The starting design is a 122-residue nanobody (VHH) modelled against a DUF1257 domain-containing protein from Cyanobacteriota, possibly just one domain of it.

Target sequence: MSHFSTLRTKVTDAAILTSALNDLGISVQTDADVRGYNGQQIRADIVAVLEGEYDLGWSQNADGSFDLIADLWGVAKRHNQTELINSINQKYAINKTLSEVKRTGLNNANVSLVLQ

Starting nanobody: QVQLQESGGGLVQPGGSLRLSCSASGSTSNIYVMGWYRQALGKQRELVANIALAGATNYIDSVKGRFTISRDNAKNMVYLQMNSLKPEDTAVYFCNARSRREDNPIERIDYWGQGTQVTVSS

Computed backbone of the complex, before any changes:
Amino acid sequence: MSHFSTLRTKVTDAAILTSALNDLGISVQTDADVRGYNGQQIRADIVAVLEGEYDLGWSQNADGSFDLIADLWGVAKRHNQTELINSINQKYAINKTLSEVKRTGLNNANVSLVLQ
Amino acid sequence: QVQLQESGGGLVQPGGSLRLSCSASGSTSNIYVMGWYRQALGKQRELVANIALAGATNYIDSVKGRFTISRDNAKNMVYLQMNSLKPEDTAVYFCNARSRREDNPIERIDYWGQGTQVTVSS
Repeated sequence: MSHFSTLRTKVTDAAILTSALNDLGISVQTDADVRGYNGQQIRADIVAVLEGEYDLGWSQNADGSFDLIADLWGVAKRHNQTELINSINQKYAINKTLSEVKRTGLNNANVSLVLQ
Repeated sequence: QVQLQESGGGLVQPGGSLRLSCSASGSTSNIYVMGWYRQALGKQRELVANIALAGATNYIDSVKGRFTISRDNAKNMVYLQMNSLKPEDTAVYFCNARSRREDNPIERIDYWGQGTQVTVSS
């Protein structure tokens, strides 16, 4: 019996996800347990360690994308979970775009995407 | 129910190359990610590289451009080609396979090989 559920995400790069979490001031653990209801835990590749007793986790799927794994009912007790998840996804997208510009040397490519 | 057997470790000079192999046997149909971890003396085991069933790869930064992970689904094999080896790559390398629990697919099961020693020394 588990209160954990999964949500598909556009995350494909664990290092960029980690940088996004760090930029938002969120503590990160790798290859660690996500805390859930009644002390339940589930292993994830990346864990956002939140205030309170509940975390967000991300785990890689067979297609290489990452699912968000969390007890979202529990996360909602201390956080606006929708705003939190949206902020993480937005920061991930920004950091991914910046990383692509840096890697390719395309200083002028899609500057509007960088502006948010 | 998955057995993993590593091979290909050994002693090599800095700048040299090794190719690690891992064969998987047993109940392999639910494996969806395979990879390599390493553990240097006195340190925690760390991810080196993994490869998803669909072919997507992840590497730690210190090996990017030097190591290549690949798989052969017909042979149930995963490989780690290690080029431009450095003394800091010295470790026991472990094959890992990740499957889903049948009764709770959100949870994962990790299988480990026995490890193969890689030593990079002049």

Residues are numbered sequentially along each chain, not by an antibody scheme. The nanobody's CDR1 and CDR2 gather around a target turn and its adjoining strand: binder Y32, A52, L53 and A54 meet target N61, A62 and D63, while binder N50 hydrogen-bonds to target Q60. In CDR3, R98 and R108 form salt bridges with target aspartates, R100 hydrogen-bonds to target N61, and I106 and E107 rest against target I42. All structures and effects on binding described here are computational judgements, not measurements.

## Round 1: R108D

R108D is predicted to be very harmful. The original arginine bridges target D31 and D45, and with aspartate the nanobody has no reliable placement. A negative charge facing two carboxylates probably turns attraction into repulsion.

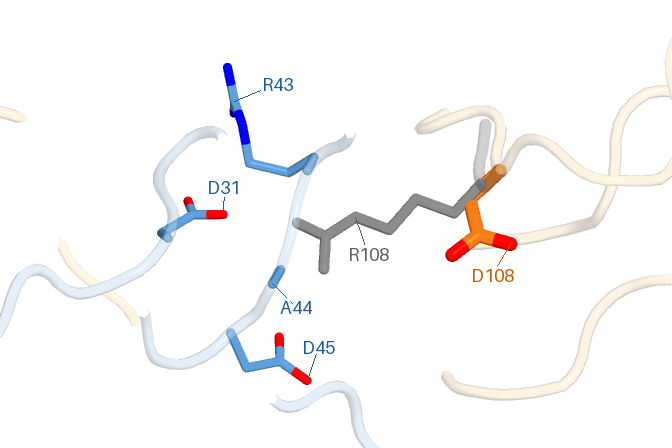
R108D laid onto the earlier pose near target D31 and D45, with the old side chain gray, the new one orange and target residues blue. Only one of the repeated predictions is pictured each time, with dashes for its possible hydrogen bonds; the text follows the consensus of the predictions, so the two can differ.

## Round 2: Y32W

With Y32W, the modelled interface deteriorates sharply. The binder's tyrosine lies against target N61 and A62, whereas the tryptophan variant cannot be positioned with confidence. The larger ring may fit poorly against this turn.

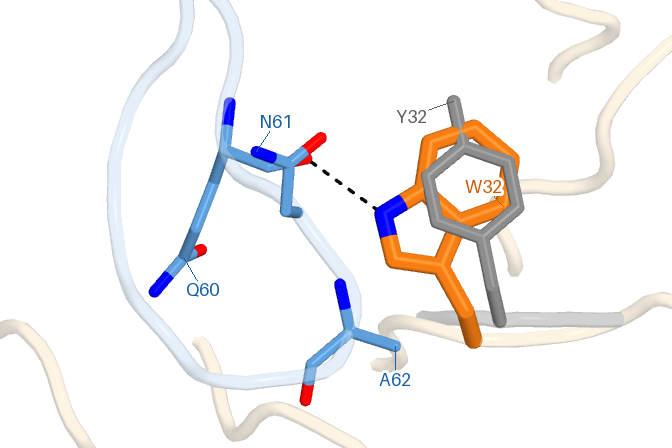
Y32W beside target Q60, N61 and A62.

## Round 3: L53G/R98N

L53G/R98N underperforms badly in silico, leaving the binding mode uncertain. Binder L53 has a backbone hydrogen bond to target A62, and R98 a salt bridge to target D45. Glycine could loosen CDR2 and asparagine removes the charge, but their effects cannot be separated.

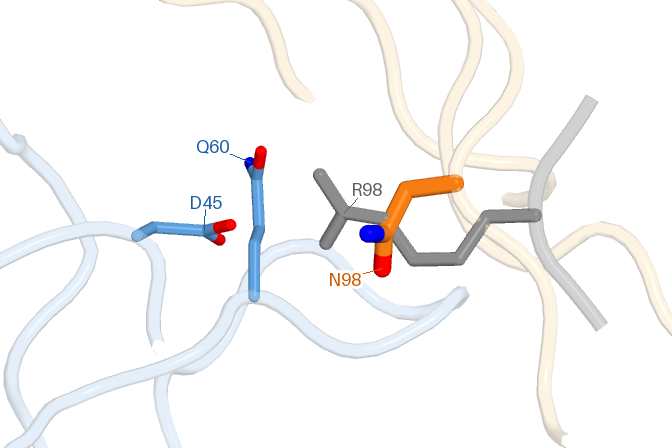
R98N with target D45 and Q60.

## Round 4: A52V

The predicted effect of A52V is strongly negative. The alanine sits against target A62, and no dependable complex emerges with valine. Branching may disturb how CDR2 settles in this design, though that is uncertain.

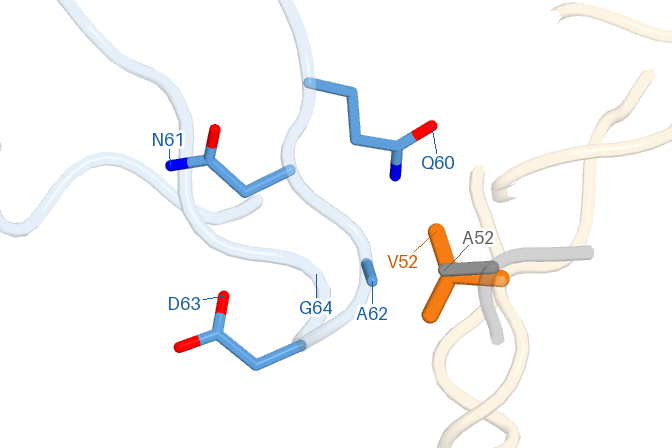
A52V beside the target segment from Q60 to G64.

## Round 5: R100Y

The R100Y variant is predicted to bind far more weakly, and its placement is unresolved. The arginine donates a hydrogen bond to target N61, which a stiffer, uncharged tyrosine may be unable to reproduce.

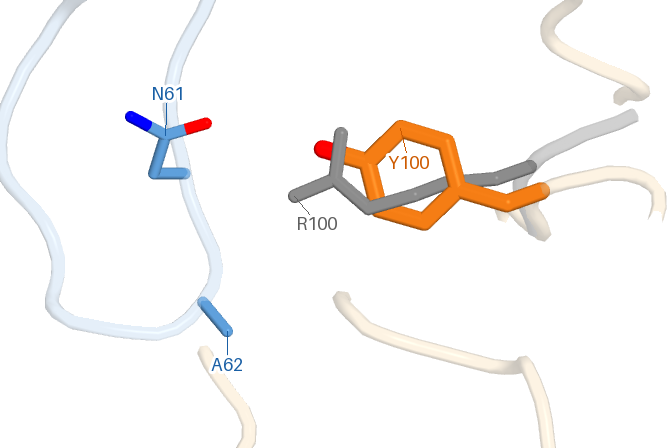
R100Y laid onto the earlier pose near target N61 and A62.

## Round 6: E107R

E107R outperforms the starting design in silico and becomes the current lead. Like the glutamate, the arginine leans on target I42, but it also hydrogen-bonds to the backbone of target Q41. Its ability to donate to a carbonyl plausibly explains the gain. Elsewhere, binder V33 comes into contact with target Q60.

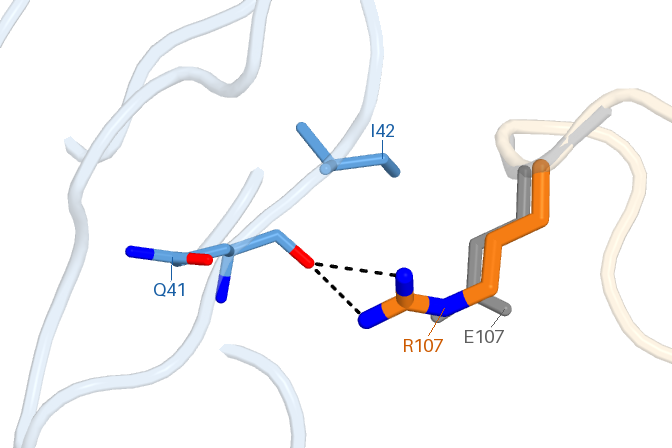
E107R alongside target Q41 and I42.

## Round 7: R100K/R108K

The modelled interface deteriorates severely with R100K/R108K, and no trustworthy arrangement remains. In the current lead, R100 bonds to target N61, and R108 bridges target D31 and D45 despite the like charge of target R43 nearby. Lysine preserves charge, so arginine's reach or broad hydrogen-bonding head probably matters at one or both positions.

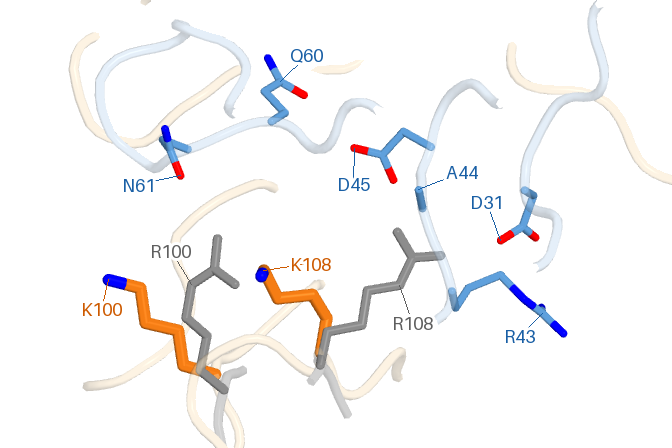
R100K/R108K with target D31, R43, D45 and N61.

## Round 8: Y32Q/Y59E

Y32Q/Y59E is predicted to be harmful. Binder Q32 still touches target A62 and adds a hydrogen bond to its backbone, but gives up the tyrosine's contact with target N61. Position 59 only grazes target A15 either way, and binder R100 gains a salt bridge to target D67. The new polar contacts may not repay the loss of an aromatic ring, although neither change is isolated.

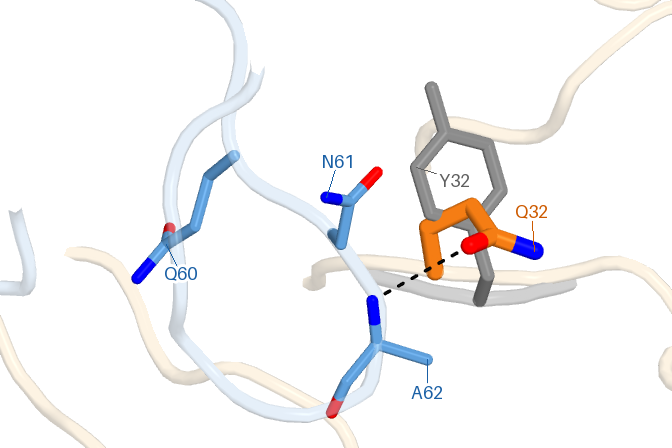
Y32Q beside target Q60, N61 and A62.

## Round 9: N58L

N58L underperforms the current lead in silico. The asparagine's hydrogen bond to the backbone of target A14 gives way to leucine resting on target A14 and D45. Binder A52 and A56 gain contacts with target Q60, but binder N50 loses its hydrogen bond there. The site seems to prefer a polar partner for its backbone.

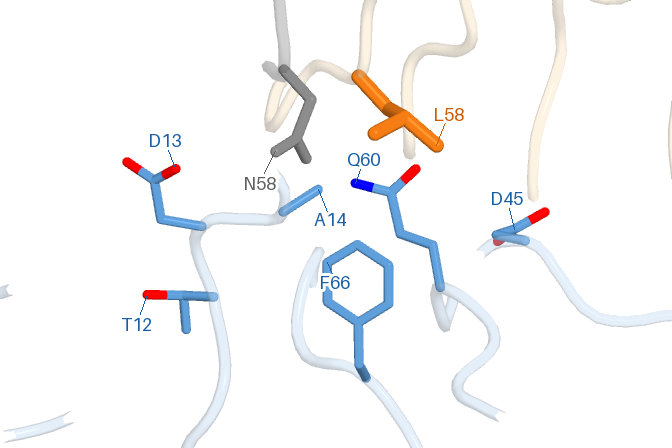
N58L among target A14, D45, Q60 and F66.

## Round 10: A54G

A54G is predicted to be harmless but no better, and is not kept. Glycine retains the main-chain hydrogen bond to target A62 while losing contact with target D63, suggesting that the alanine's methyl group contributes little.

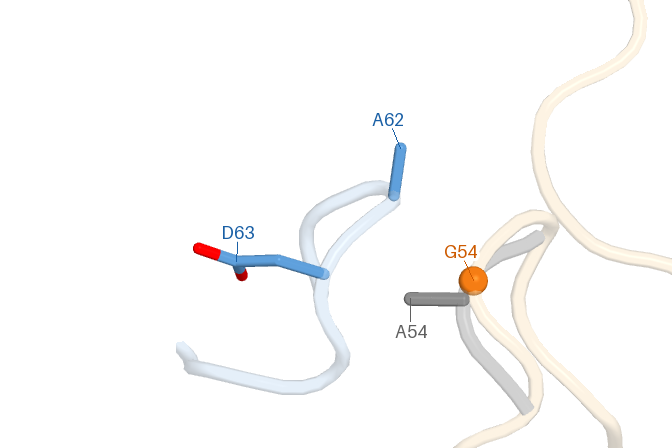
A54G next to target A62 and D63.

## Round 11: N58Q

The predicted effect of N58Q is strongly positive, and it joins E107R in the current lead. Where asparagine bonds to the backbone of target A14, glutamine reaches the backbones of both T12 and A14 and also lies against target F66. The extra methylene probably carries the amide to a better position. Binder I106 loses contact with target F4, apparently at little cost.

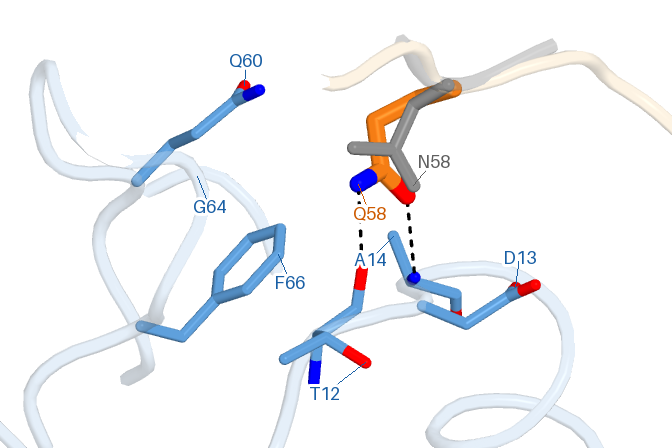
N58Q with target T12, A14 and F66.

## Round 12: L53V/A54S

The modelled interface improves with L53V/A54S, and both changes are carried forward. Binder V53 loses the leucine's backbone bond and merely brushes target A62. S54 keeps the alanine's contacts and adds hydrogen bonds to the backbones of target A62 and D63. The hydroxyl is a plausible source of the gain, but neither change is tested alone.

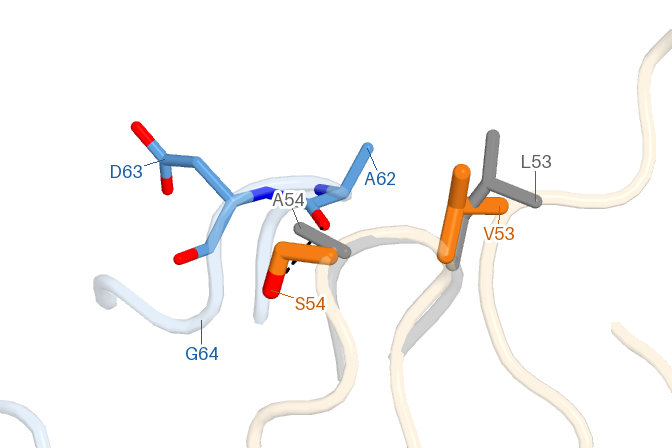
L53V/A54S against target A62, D63 and G64.

## Round 13: I106V

The I106V variant is predicted to bind more weakly than the current lead. Valine touches the same target residues as isoleucine, T6, I42 and I69, but may fill this largely nonpolar patch less completely. The hydrogen bond from binder framework residue Y37 to target D31 also disappears.

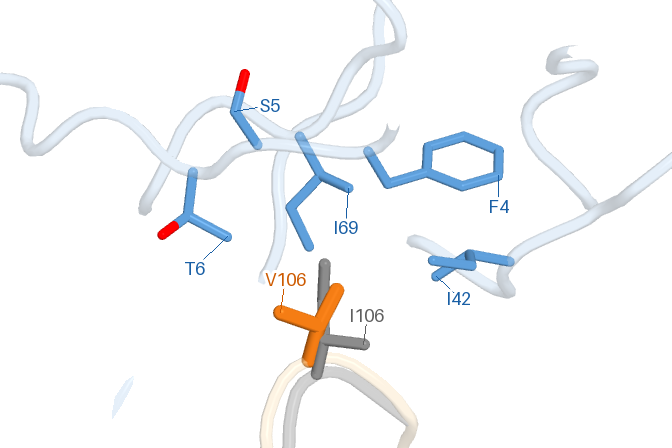
I106V over target T6, I42 and I69.

## Round 14: R98T

R98T underperforms by a wide margin in silico. In the current lead, R98 pairs with both target D31 and D45, and with threonine the complex is no longer credibly defined. Together with round 3, this suggests that a short, neutral side chain cannot serve these carboxylates.

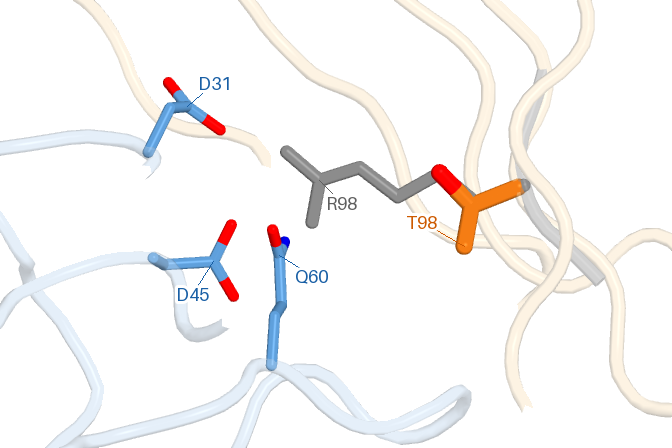
R98T laid onto the earlier pose near target D31, D45 and Q60.

## Round 15: A52V/Q58R

A52V/Q58R has a negative predicted effect. Binder R58 touches target A14 and forms a salt bridge with target D45, but forfeits the glutamine's backbone bonds and its contact with target F66. The salt bridge from binder K64 to target D13 is also lost. V52 still sits against target A62, so valine can be accommodated here, unlike in round 4. Either change could contribute to the decline.

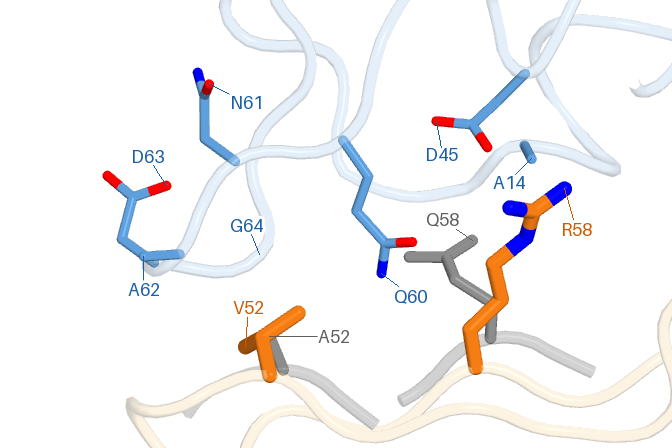
A52V/Q58R with target A14, D45 and A62.

## Round 16: N50D/R108S

N50D/R108S is predicted to be severely harmful, with no convincing fit to the target. The changes replace the amide that bonds to target Q60 and the arginine that bridges target D31 and D45. Losing R108 matches earlier setbacks, though N50D may share responsibility.

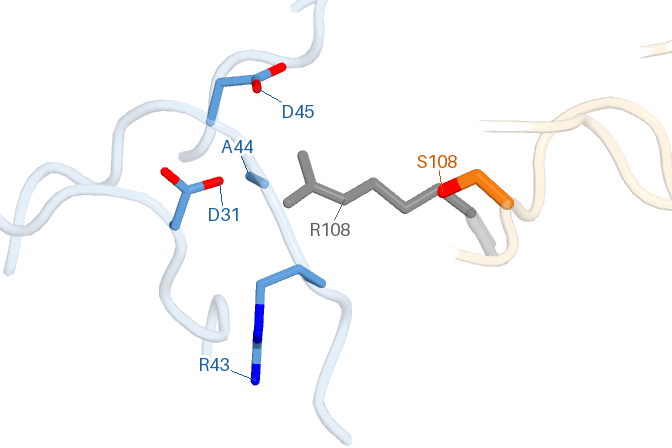
R108S laid onto the earlier pose near target D31, R43 and D45.

## What the target favors

The best design comes from round 12 and carries L53V/A54S/N58Q/E107R. It is predicted to bind far more tightly than the start, with a confidently modelled interface.

Final nanobody: QVQLQESGGGLVQPGGSLRLSCSASGSTSNIYVMGWYRQALGKQRELVANIAVSGATQYIDSVKGRFTISRDNAKNMVYLQMNSLKPEDTAVYFCNARSRREDNPIRRIDYWGQGTQVTVSS

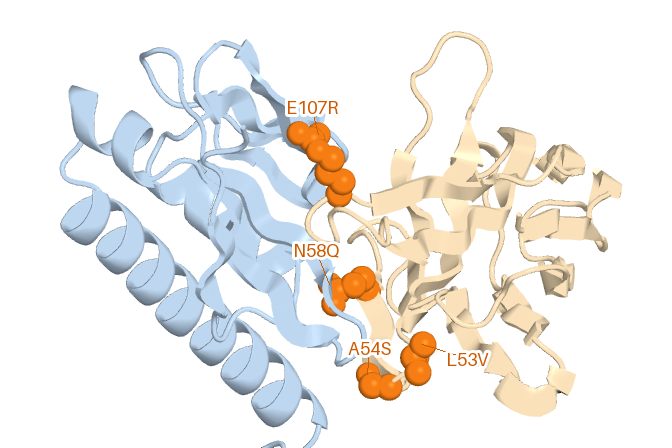
The final complex, with the target pale blue, the binder pale orange and side chains that differ from the start as orange spheres.

The predictions favor arginines at binder positions 98 and 108, facing target D31 and D45, and at 100, beside target N61. Every variant replacing any of them fares far worse, even the double lysine change. They also favor isoleucine over valine at 106, on target T6, I42 and I69, and tyrosine at 32 with alanine at 52, against target A62.

The predicted gains all coincide with new side-chain hydrogen bonds to the target's backbone: R107 to Q41, Q58 to T12 as well as A14, and S54, introduced with V53, to A62 and D63. Such a bond is no guarantee, as the Q32 variant shows. The changes to avoid are those that strip charge from the arginine cluster, enlarge positions 32 or 52, or trade the amide at 58 for a hydrophobic or, less certainly, a charged side chain.